Mutations at a nanobody interface with a deazaflavin-dependent oxidoreductase

The starting design is a 113-residue nanobody (VHH) modelled against a bacterial deazaflavin-dependent oxidoreductase of the nitroreductase family. All structures and binding effects described here come from computational prediction, not laboratory measurement.

Target sequence: MVLPERLAHFNRVVTNRVTGPFAGWLPGFGVVVHKGRRSGKEFRTPLNVFRTDEGFVVALTYGPDTDWVKNVLAAGHADLVTRGRKWRVSDPRLMHDGSRRPMPPGVRQFLGLVGVEDFLLLRRE

Starting nanobody: QVQLQESGGGLVQPGGSLRLSCAASGTIFNLKYMGWYRQAPGKERELVASINKNGRADYAESVEGRFTISRDNVKNTLYLQMNSLKPEDTAMYYCRDYYDNSWGQGTQVTVSS

Modelled complex:
Amino acid sequence: MVLPERLAHFNRVVTNRVTGPFAGWLPGFGVVVHKGRRSGKEFRTPLNVFRTDEGFVVALTYGPDTDWVKNVLAAGHADLVTRGRKWRVSDPRLMHDGSRRPMPPGVRQFLGLVGVEDFLLLRRE
Amino acid sequence: QVQLQESGGGLVQPGGSLRLSCAASGTIFNLKYMGWYRQAPGKERELVASINKNGRADYAESVEGRFTISRDNVKNTLYLQMNSLKPEDTAMYYCRDYYDNSWGQGTQVTVSS
Repeated sequence: MVLPERLAHFNRVVTNRVTGPFAGWLPGFGVVVHKGRRSGKEFRTPLNVFRTDEGFVVALTYGPDTDWVKNVLAAGHADLVTRGRKWRVSDPRLMHDGSRRPMPPGVRQFLGLVGVEDFLLLRRE
Repeated sequence: QVQLQESGGGLVQPGGSLRLSCAASGTIFNLKYMGWYRQAPGKERELVASINKNGRADYAESVEGRFTISRDNVKNTLYLQMNSLKPEDTAMYYCRDYYDNSWGQGTQVTVSS
């Protein structure tokens, strides 16, 4: 199960309009800057991101087959704007975890309700 | 940990065909999301094709219609059928398992007249 359509639409619109320039400062929020694998153009995609010991983890609320995930996997690197900073990230890999252990406990339960079990791990450079 | 070994590369004339294989061994829990990459001398490594857990394939524009990625989960082997080969397809080809973040050692494909 993924997020309801209205909630997903509201979240994207509000994030882009209200928090756009400041999305990188909010805890648990970030923007991935990635290069289109066909066009070569730069794209910016808001996402939920959390720190790990080696870098960052992103819950794949729309699954691992979205264009931004494919772009990051294809390039092998990206820039990530979070916590008021721009980070170079590399070595992207997928992770499946039915217990959602990479997430904080409250987030873990929410993702369980919507059926998210896939994550993208990114190494901080 | 999955170990990946590519094979099937070689020298071929323009317009020819090759079939690359990537054998997986080690601790395997079904290869879910895999891809083929290539790297030509002096260029960045680029994605050629990927195949997800449901068998859906995604291709680089430069190879679409000429290359076909496939997977045999019984043999734990990933394939890349390369038809209508061009000199610009010359590169070292690597396979990758995205969930285990494993890469093979590569197999050379050379297309020249």

Numbering is sequential along each chain and follows no antibody scheme. The nanobody's CDR3 lies along the target's R93–H96 strand, while its framework residues Y37 and L47 meet the target's helical L73 and A74. Binder Y33 (CDR1) and N52 (CDR2) hydrogen-bond to target loop residue D65, and binder D58 and E64 form salt bridges with target R37 and R38, respectively. Each step mutates the binder and is compared with the incumbent, the best design so far.

Step 1. R56K in CDR2 is a predicted non-event for binding. The arginine has no stable target contact, and the lysine only brings its positive charge near target K70, apparently at little cost. The starting design remains the incumbent.

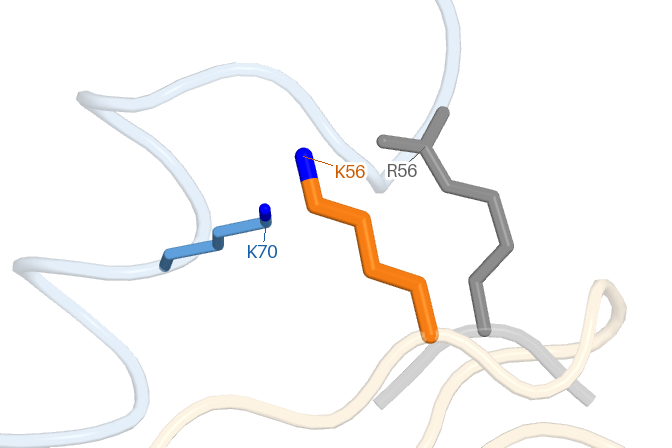
R56K near target K70, with the old side chain in gray, the new one in orange and target residues in blue, as in all close-ups. Dashes in these pictures mark polar contacts in a single prediction; a bond that most other predictions lack is treated as absent in the text.

Step 2. The R96N/Y99M mutant looks like a large step backward in the model and is dropped. In CDR3, binder R96 hydrogen-bonds to the backbone of target P92, while Y99 rests on target L94, M95 and H96 and hydrogen-bonds to D118. The mutant cannot be placed reliably, and either substitution could be responsible.

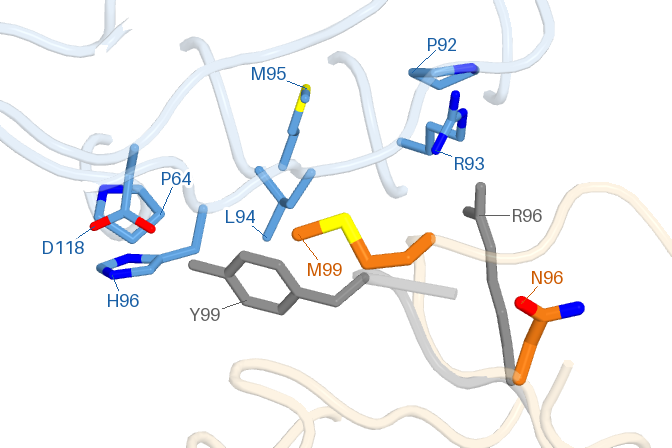
Y99M and R96N laid onto the earlier design's pose, with target P64, P92–H96 and D118.

Step 3. Incorporating Y98I and N101S in CDR3 is predicted to reduce affinity sharply. Binder Y98 covers target L73 and L94 and forms a backbone hydrogen bond with L94, while N101 hydrogen-bonds to target D91 and touches R93. With both side chains smaller, no dependable binding mode emerges, and the pair is dropped.

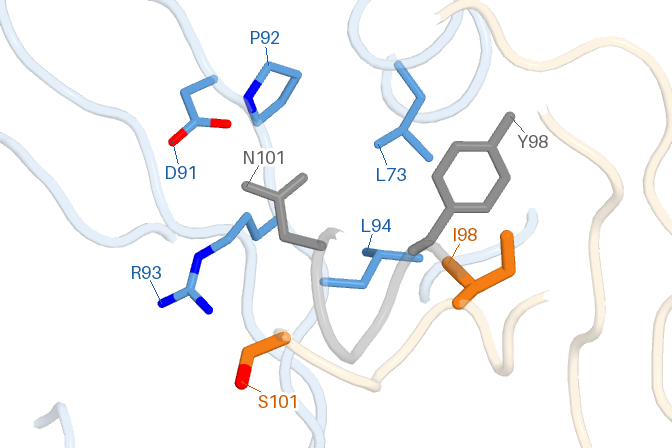
Y98I and N101S with target L73 and D91–L94.

Step 4. K32R with N52F is a predicted gain for binding and gives a new incumbent. In CDR1, K32 has no lasting contact, whereas arginine lies against target H96 and hydrogen-bonds to it. In CDR2, F52 gives up the asparagine's hydrogen bond to target D65 but covers both D65 and P64, whose nonpolar ring suits an aromatic partner. Elsewhere, binder Y33 shifts from target P64 to L73, R56 gains a salt bridge to D65, D58 meets K70, and N101 loses its bond to D91. The credit cannot be divided between the mutations.

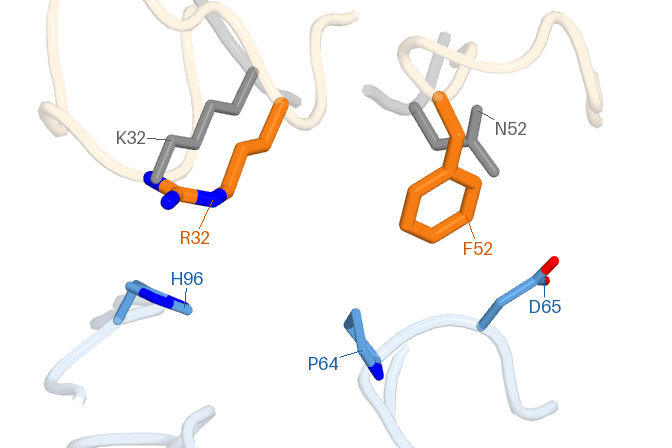
N52F and K32R with target P64, D65 and H96.

Step 5. The R96H/Y99N mutant looks far weaker in the prediction and is discarded. Its position on the target is uncertain. Histidine may be too short to reach the target's P92 backbone, and asparagine lacks the ring that spans target L94–H96, but their effects are not separated.

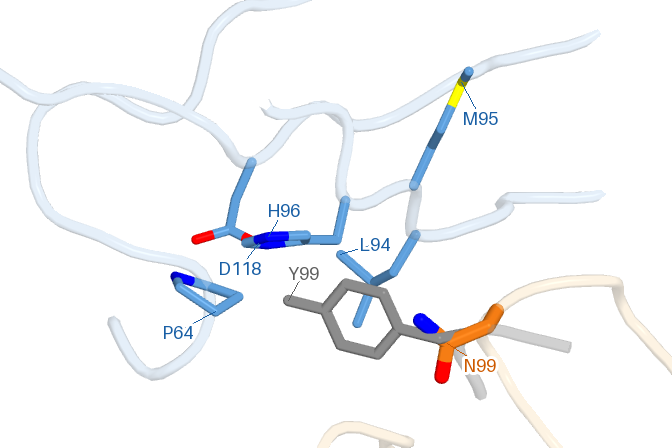
Y99N with target P64, L94–H96 and D118.

Step 6. Incorporating Y98F is expected to boost affinity, and the mutant becomes the incumbent. The ring still covers target L73 and L94, and the backbone hydrogen bond to L94, absent from the preceding incumbent, returns. Removing the hydroxyl plausibly lets the ring settle better against these nonpolar leucines.

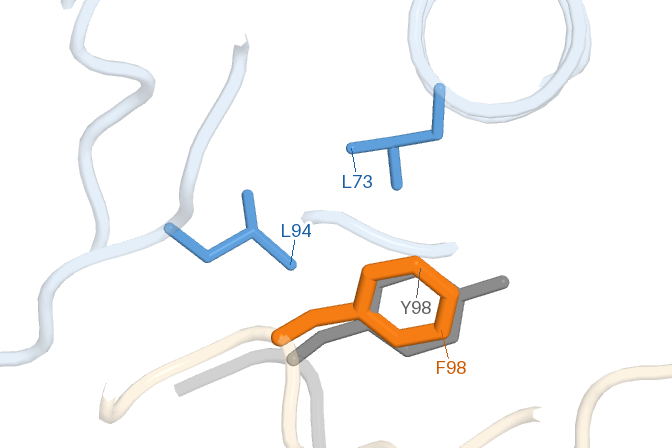
Y98F with target L73 and L94.

Step 7. Y33F with Y99N is a large predicted loss for binding and is not kept. Before mutation, binder Y33 sits on target L73 and L94, and Y99 links the strand to target D118. Afterward, the model finds no convincing arrangement. Y99N recurs from step 5, which casts suspicion on it without clearing Y33F.

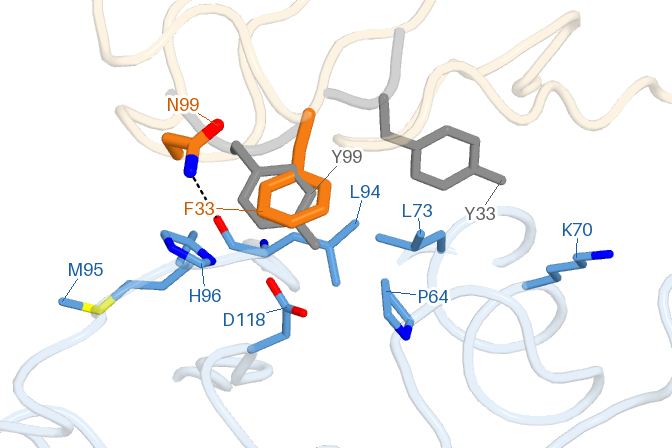
Y99N and Y33F with target P64, K70, L73, L94–H96 and D118.

Step 8. The R56K mutant, made on the current incumbent, looks like a wash in the model. Binder R56 now forms a salt bridge with target D65, and lysine preserves it while adding some packing there. Either positive side chain seems adequate, and the incumbent stands.

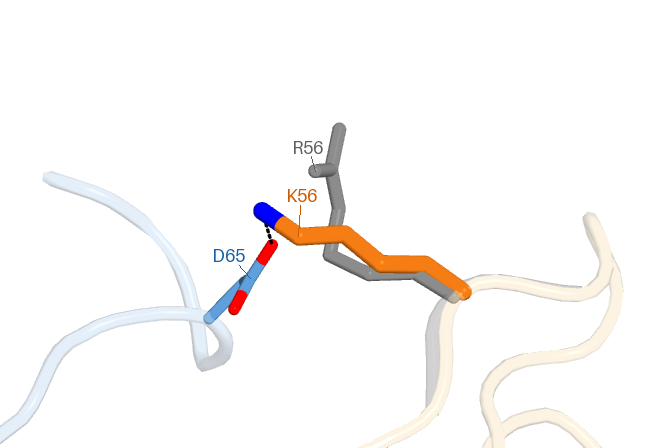
R56K with target D65.

Step 9. Incorporating Y33F and N101F is predicted to reduce affinity greatly, so neither is retained. Binder F33 still touches target L73 and L94, and F101 still touches target R93. Both positions become less polar, but the unchanged contacts do not explain the loss.

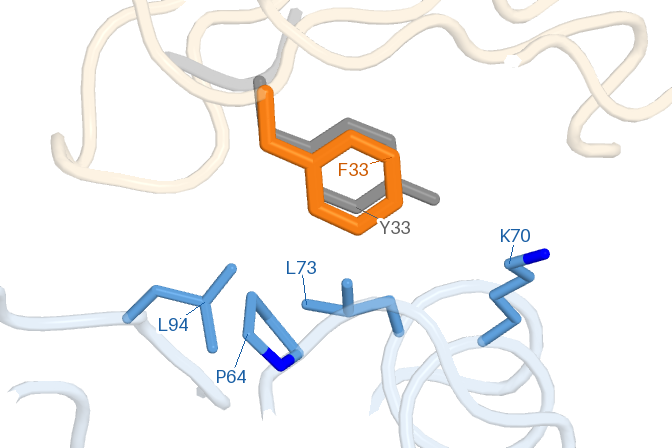
Y33F with target P64, K70, L73 and L94.

Step 10. R56K with N101K is a computed gain for binding, and both enter the incumbent. Binder K56 keeps the salt bridge to target D65, and K101 lies against target R93 despite their like charges. Binder D58 loses contact with target K70. Because R56K alone is neutral on the same background, N101K probably supplies the gain, although its contacts give no clear reason.

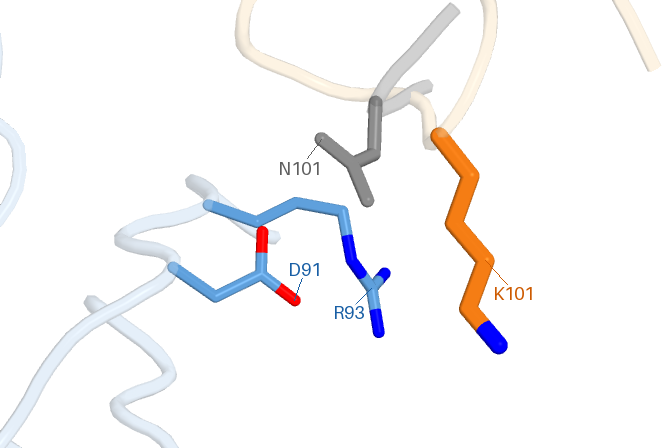
N101K with target D91 and R93.

Step 11. The R32L/K101Y mutant looks like a step backward in the prediction and is set aside. Leucine still touches target H96 but cannot form the arginine's hydrogen bond. Tyrosine replaces the like-charge pairing with a hydrogen bond to target R93. That apparent benefit may be outweighed by the lost bond to H96, or the lysine itself may matter.

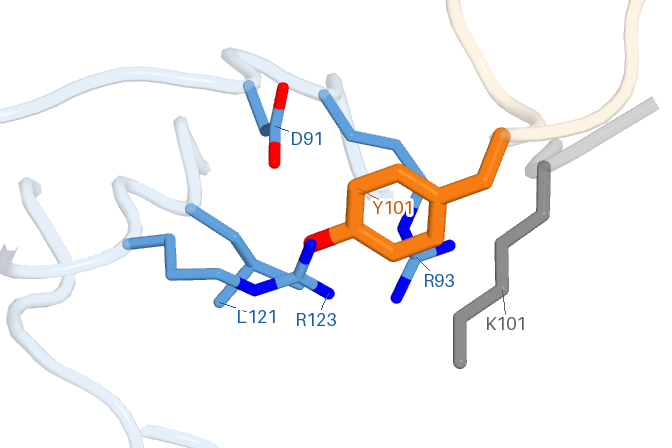
K101Y with target D91, R93, L121 and R123.

Step 12. Incorporating Y99H is expected to reduce affinity substantially, and the tyrosine stays. Histidine retains contact with target L94 and M95 but loses both target H96 and the hydrogen bond to D118. This single mutation suggests that a smaller ring is insufficient and that tyrosine's reach matters.

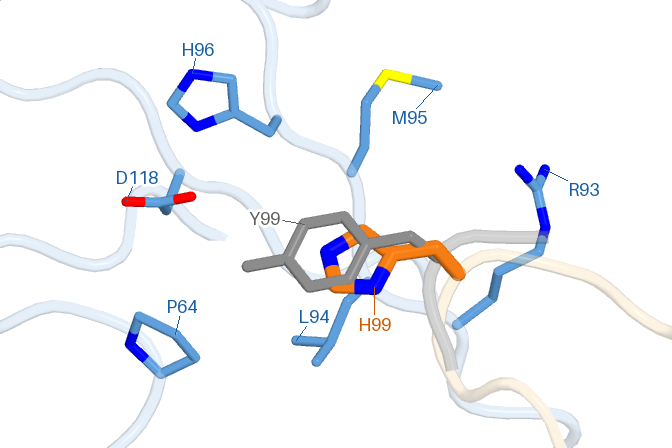
Y99H with target P64, R93–H96 and D118.

Step 13. D100T with K101M is a predicted loss for binding and is not adopted. Binder D100 only grazes target R93, and threonine has no persistent contact. Methionine keeps the lysine's packing against R93 without its charge. Losing the aspartate's attraction to R93 could contribute, but the mutations are not tested separately.

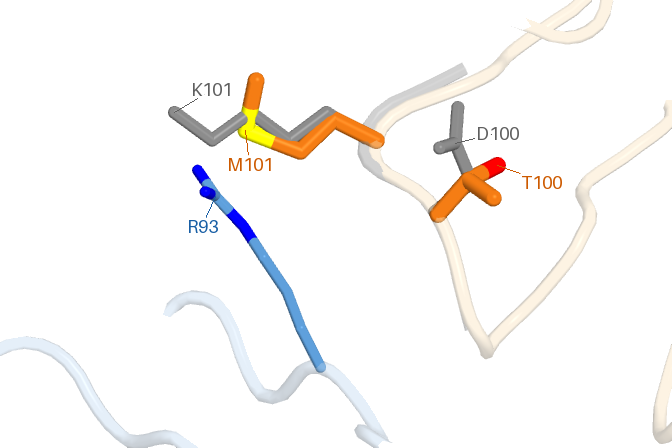
K101M and D100T with target R93.

Step 14. The F98L mutant looks like a setback in the model, so F98 remains. Leucine keeps the backbone hydrogen bond to target L94 but no longer packs against L73 or L94. New contacts of binder L47 with target L73 and binder D58 with target K70 evidently do not compensate for the missing ring.

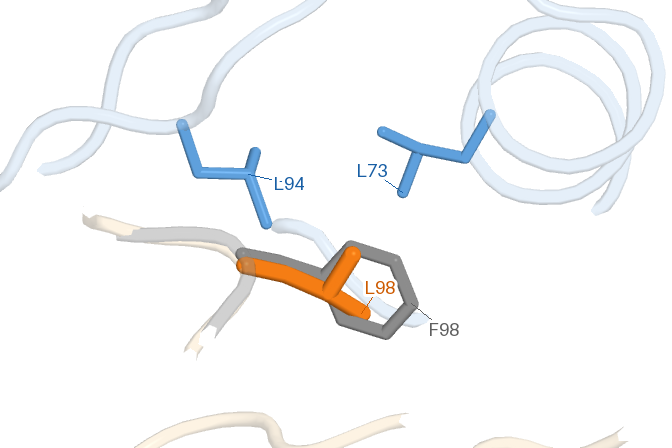
F98L with target L73 and L94.

Step 15. Incorporating R32H and F52H is predicted to reduce affinity markedly, and both are dropped. Binder H32 no longer engages target H96, and H52 only brushes target P64 and D65. Binder Y33 moves from target L73 back to P64, while D58 gains a salt bridge to target R38 and contact with K70. The smaller side chains appear to undo the contacts acquired at these positions in step 4.

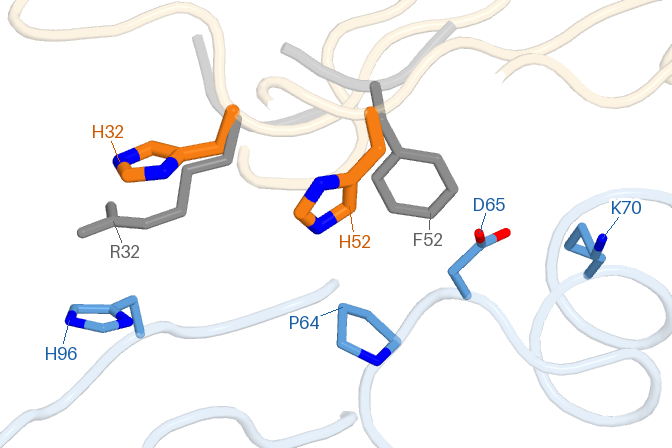
F52H and R32H with target P64, D65, K70 and H96.

Step 16. Y99L is a large computed loss for binding and is discarded. The model cannot settle on a placement for the mutant. Leucine has neither the broad ring that covers target L94–H96 nor a hydroxyl for D118, so hydrophobicity alone seems inadequate.

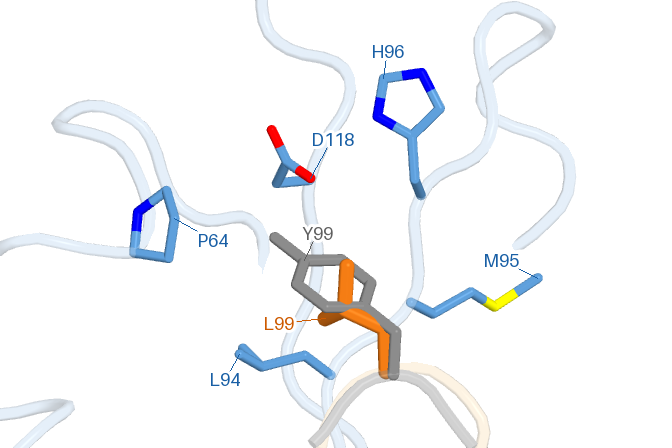
Y99L laid onto the earlier design's pose, with target P64, L94–H96 and D118.

Step 17. The F98I mutant looks like a step backward in the prediction, leaving the incumbent unchanged. Isoleucine keeps the packing on target L73 and L94 and the backbone bond to L94, and the L47 and D58 contacts of step 14 reappear. However, binder Y37 and R96 lose their hydrogen bonds to the backbones of target L73 and P92, respectively. The branched side chain may seat the nanobody differently than the flat ring does.

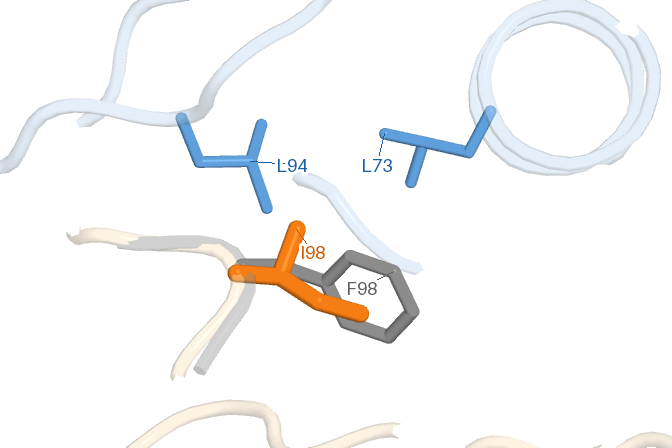
F98I with target L73 and L94.

The best design overall comes from step 10 and carries K32R, N52F, R56K, Y98F and N101K. Its interface is modelled with confidence, and it is predicted to bind far better than the starting design.

Final nanobody: QVQLQESGGGLVQPGGSLRLSCAASGTIFNLRYMGWYRQAPGKERELVASIFKNGKADYAESVEGRFTISRDNVKNTLYLQMNSLKPEDTAMYYCRDFYDKSWGQGTQVTVSS

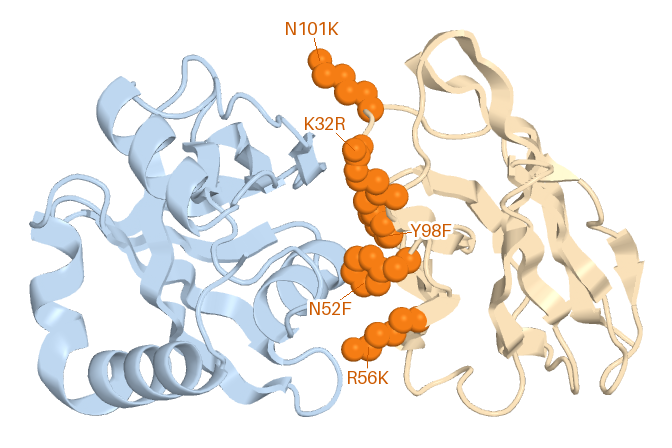
The final complex, with the target in pale blue, the binder in pale orange and side chains that differ from the start as orange spheres.

The predictions favor an interface built on aromatic CDR3 residues along the target's strand. Binder position 98 does best with phenylalanine over target L73 and L94, ahead of tyrosine, leucine and isoleucine. Position 99 favors tyrosine, which covers target L94–H96 and reaches D118; every variant replacing it fares far worse.

Around this core, the predictions favor binder R32 at target H96, F52 over target P64 and D65, and either positive residue at 56 beside D65. Lysine is preferred at 101 despite the neighboring target R93. Binder Y33, R96 and D100 are best retained, although the evidence for them, as for R32 and F52, comes only from paired mutations. The acidic binder residues D58 and E64 complement target R37 and R38 but are untested. The main changes to avoid are aliphatic side chains at 98, smaller ones at 99, and shortening 32 and 52 together.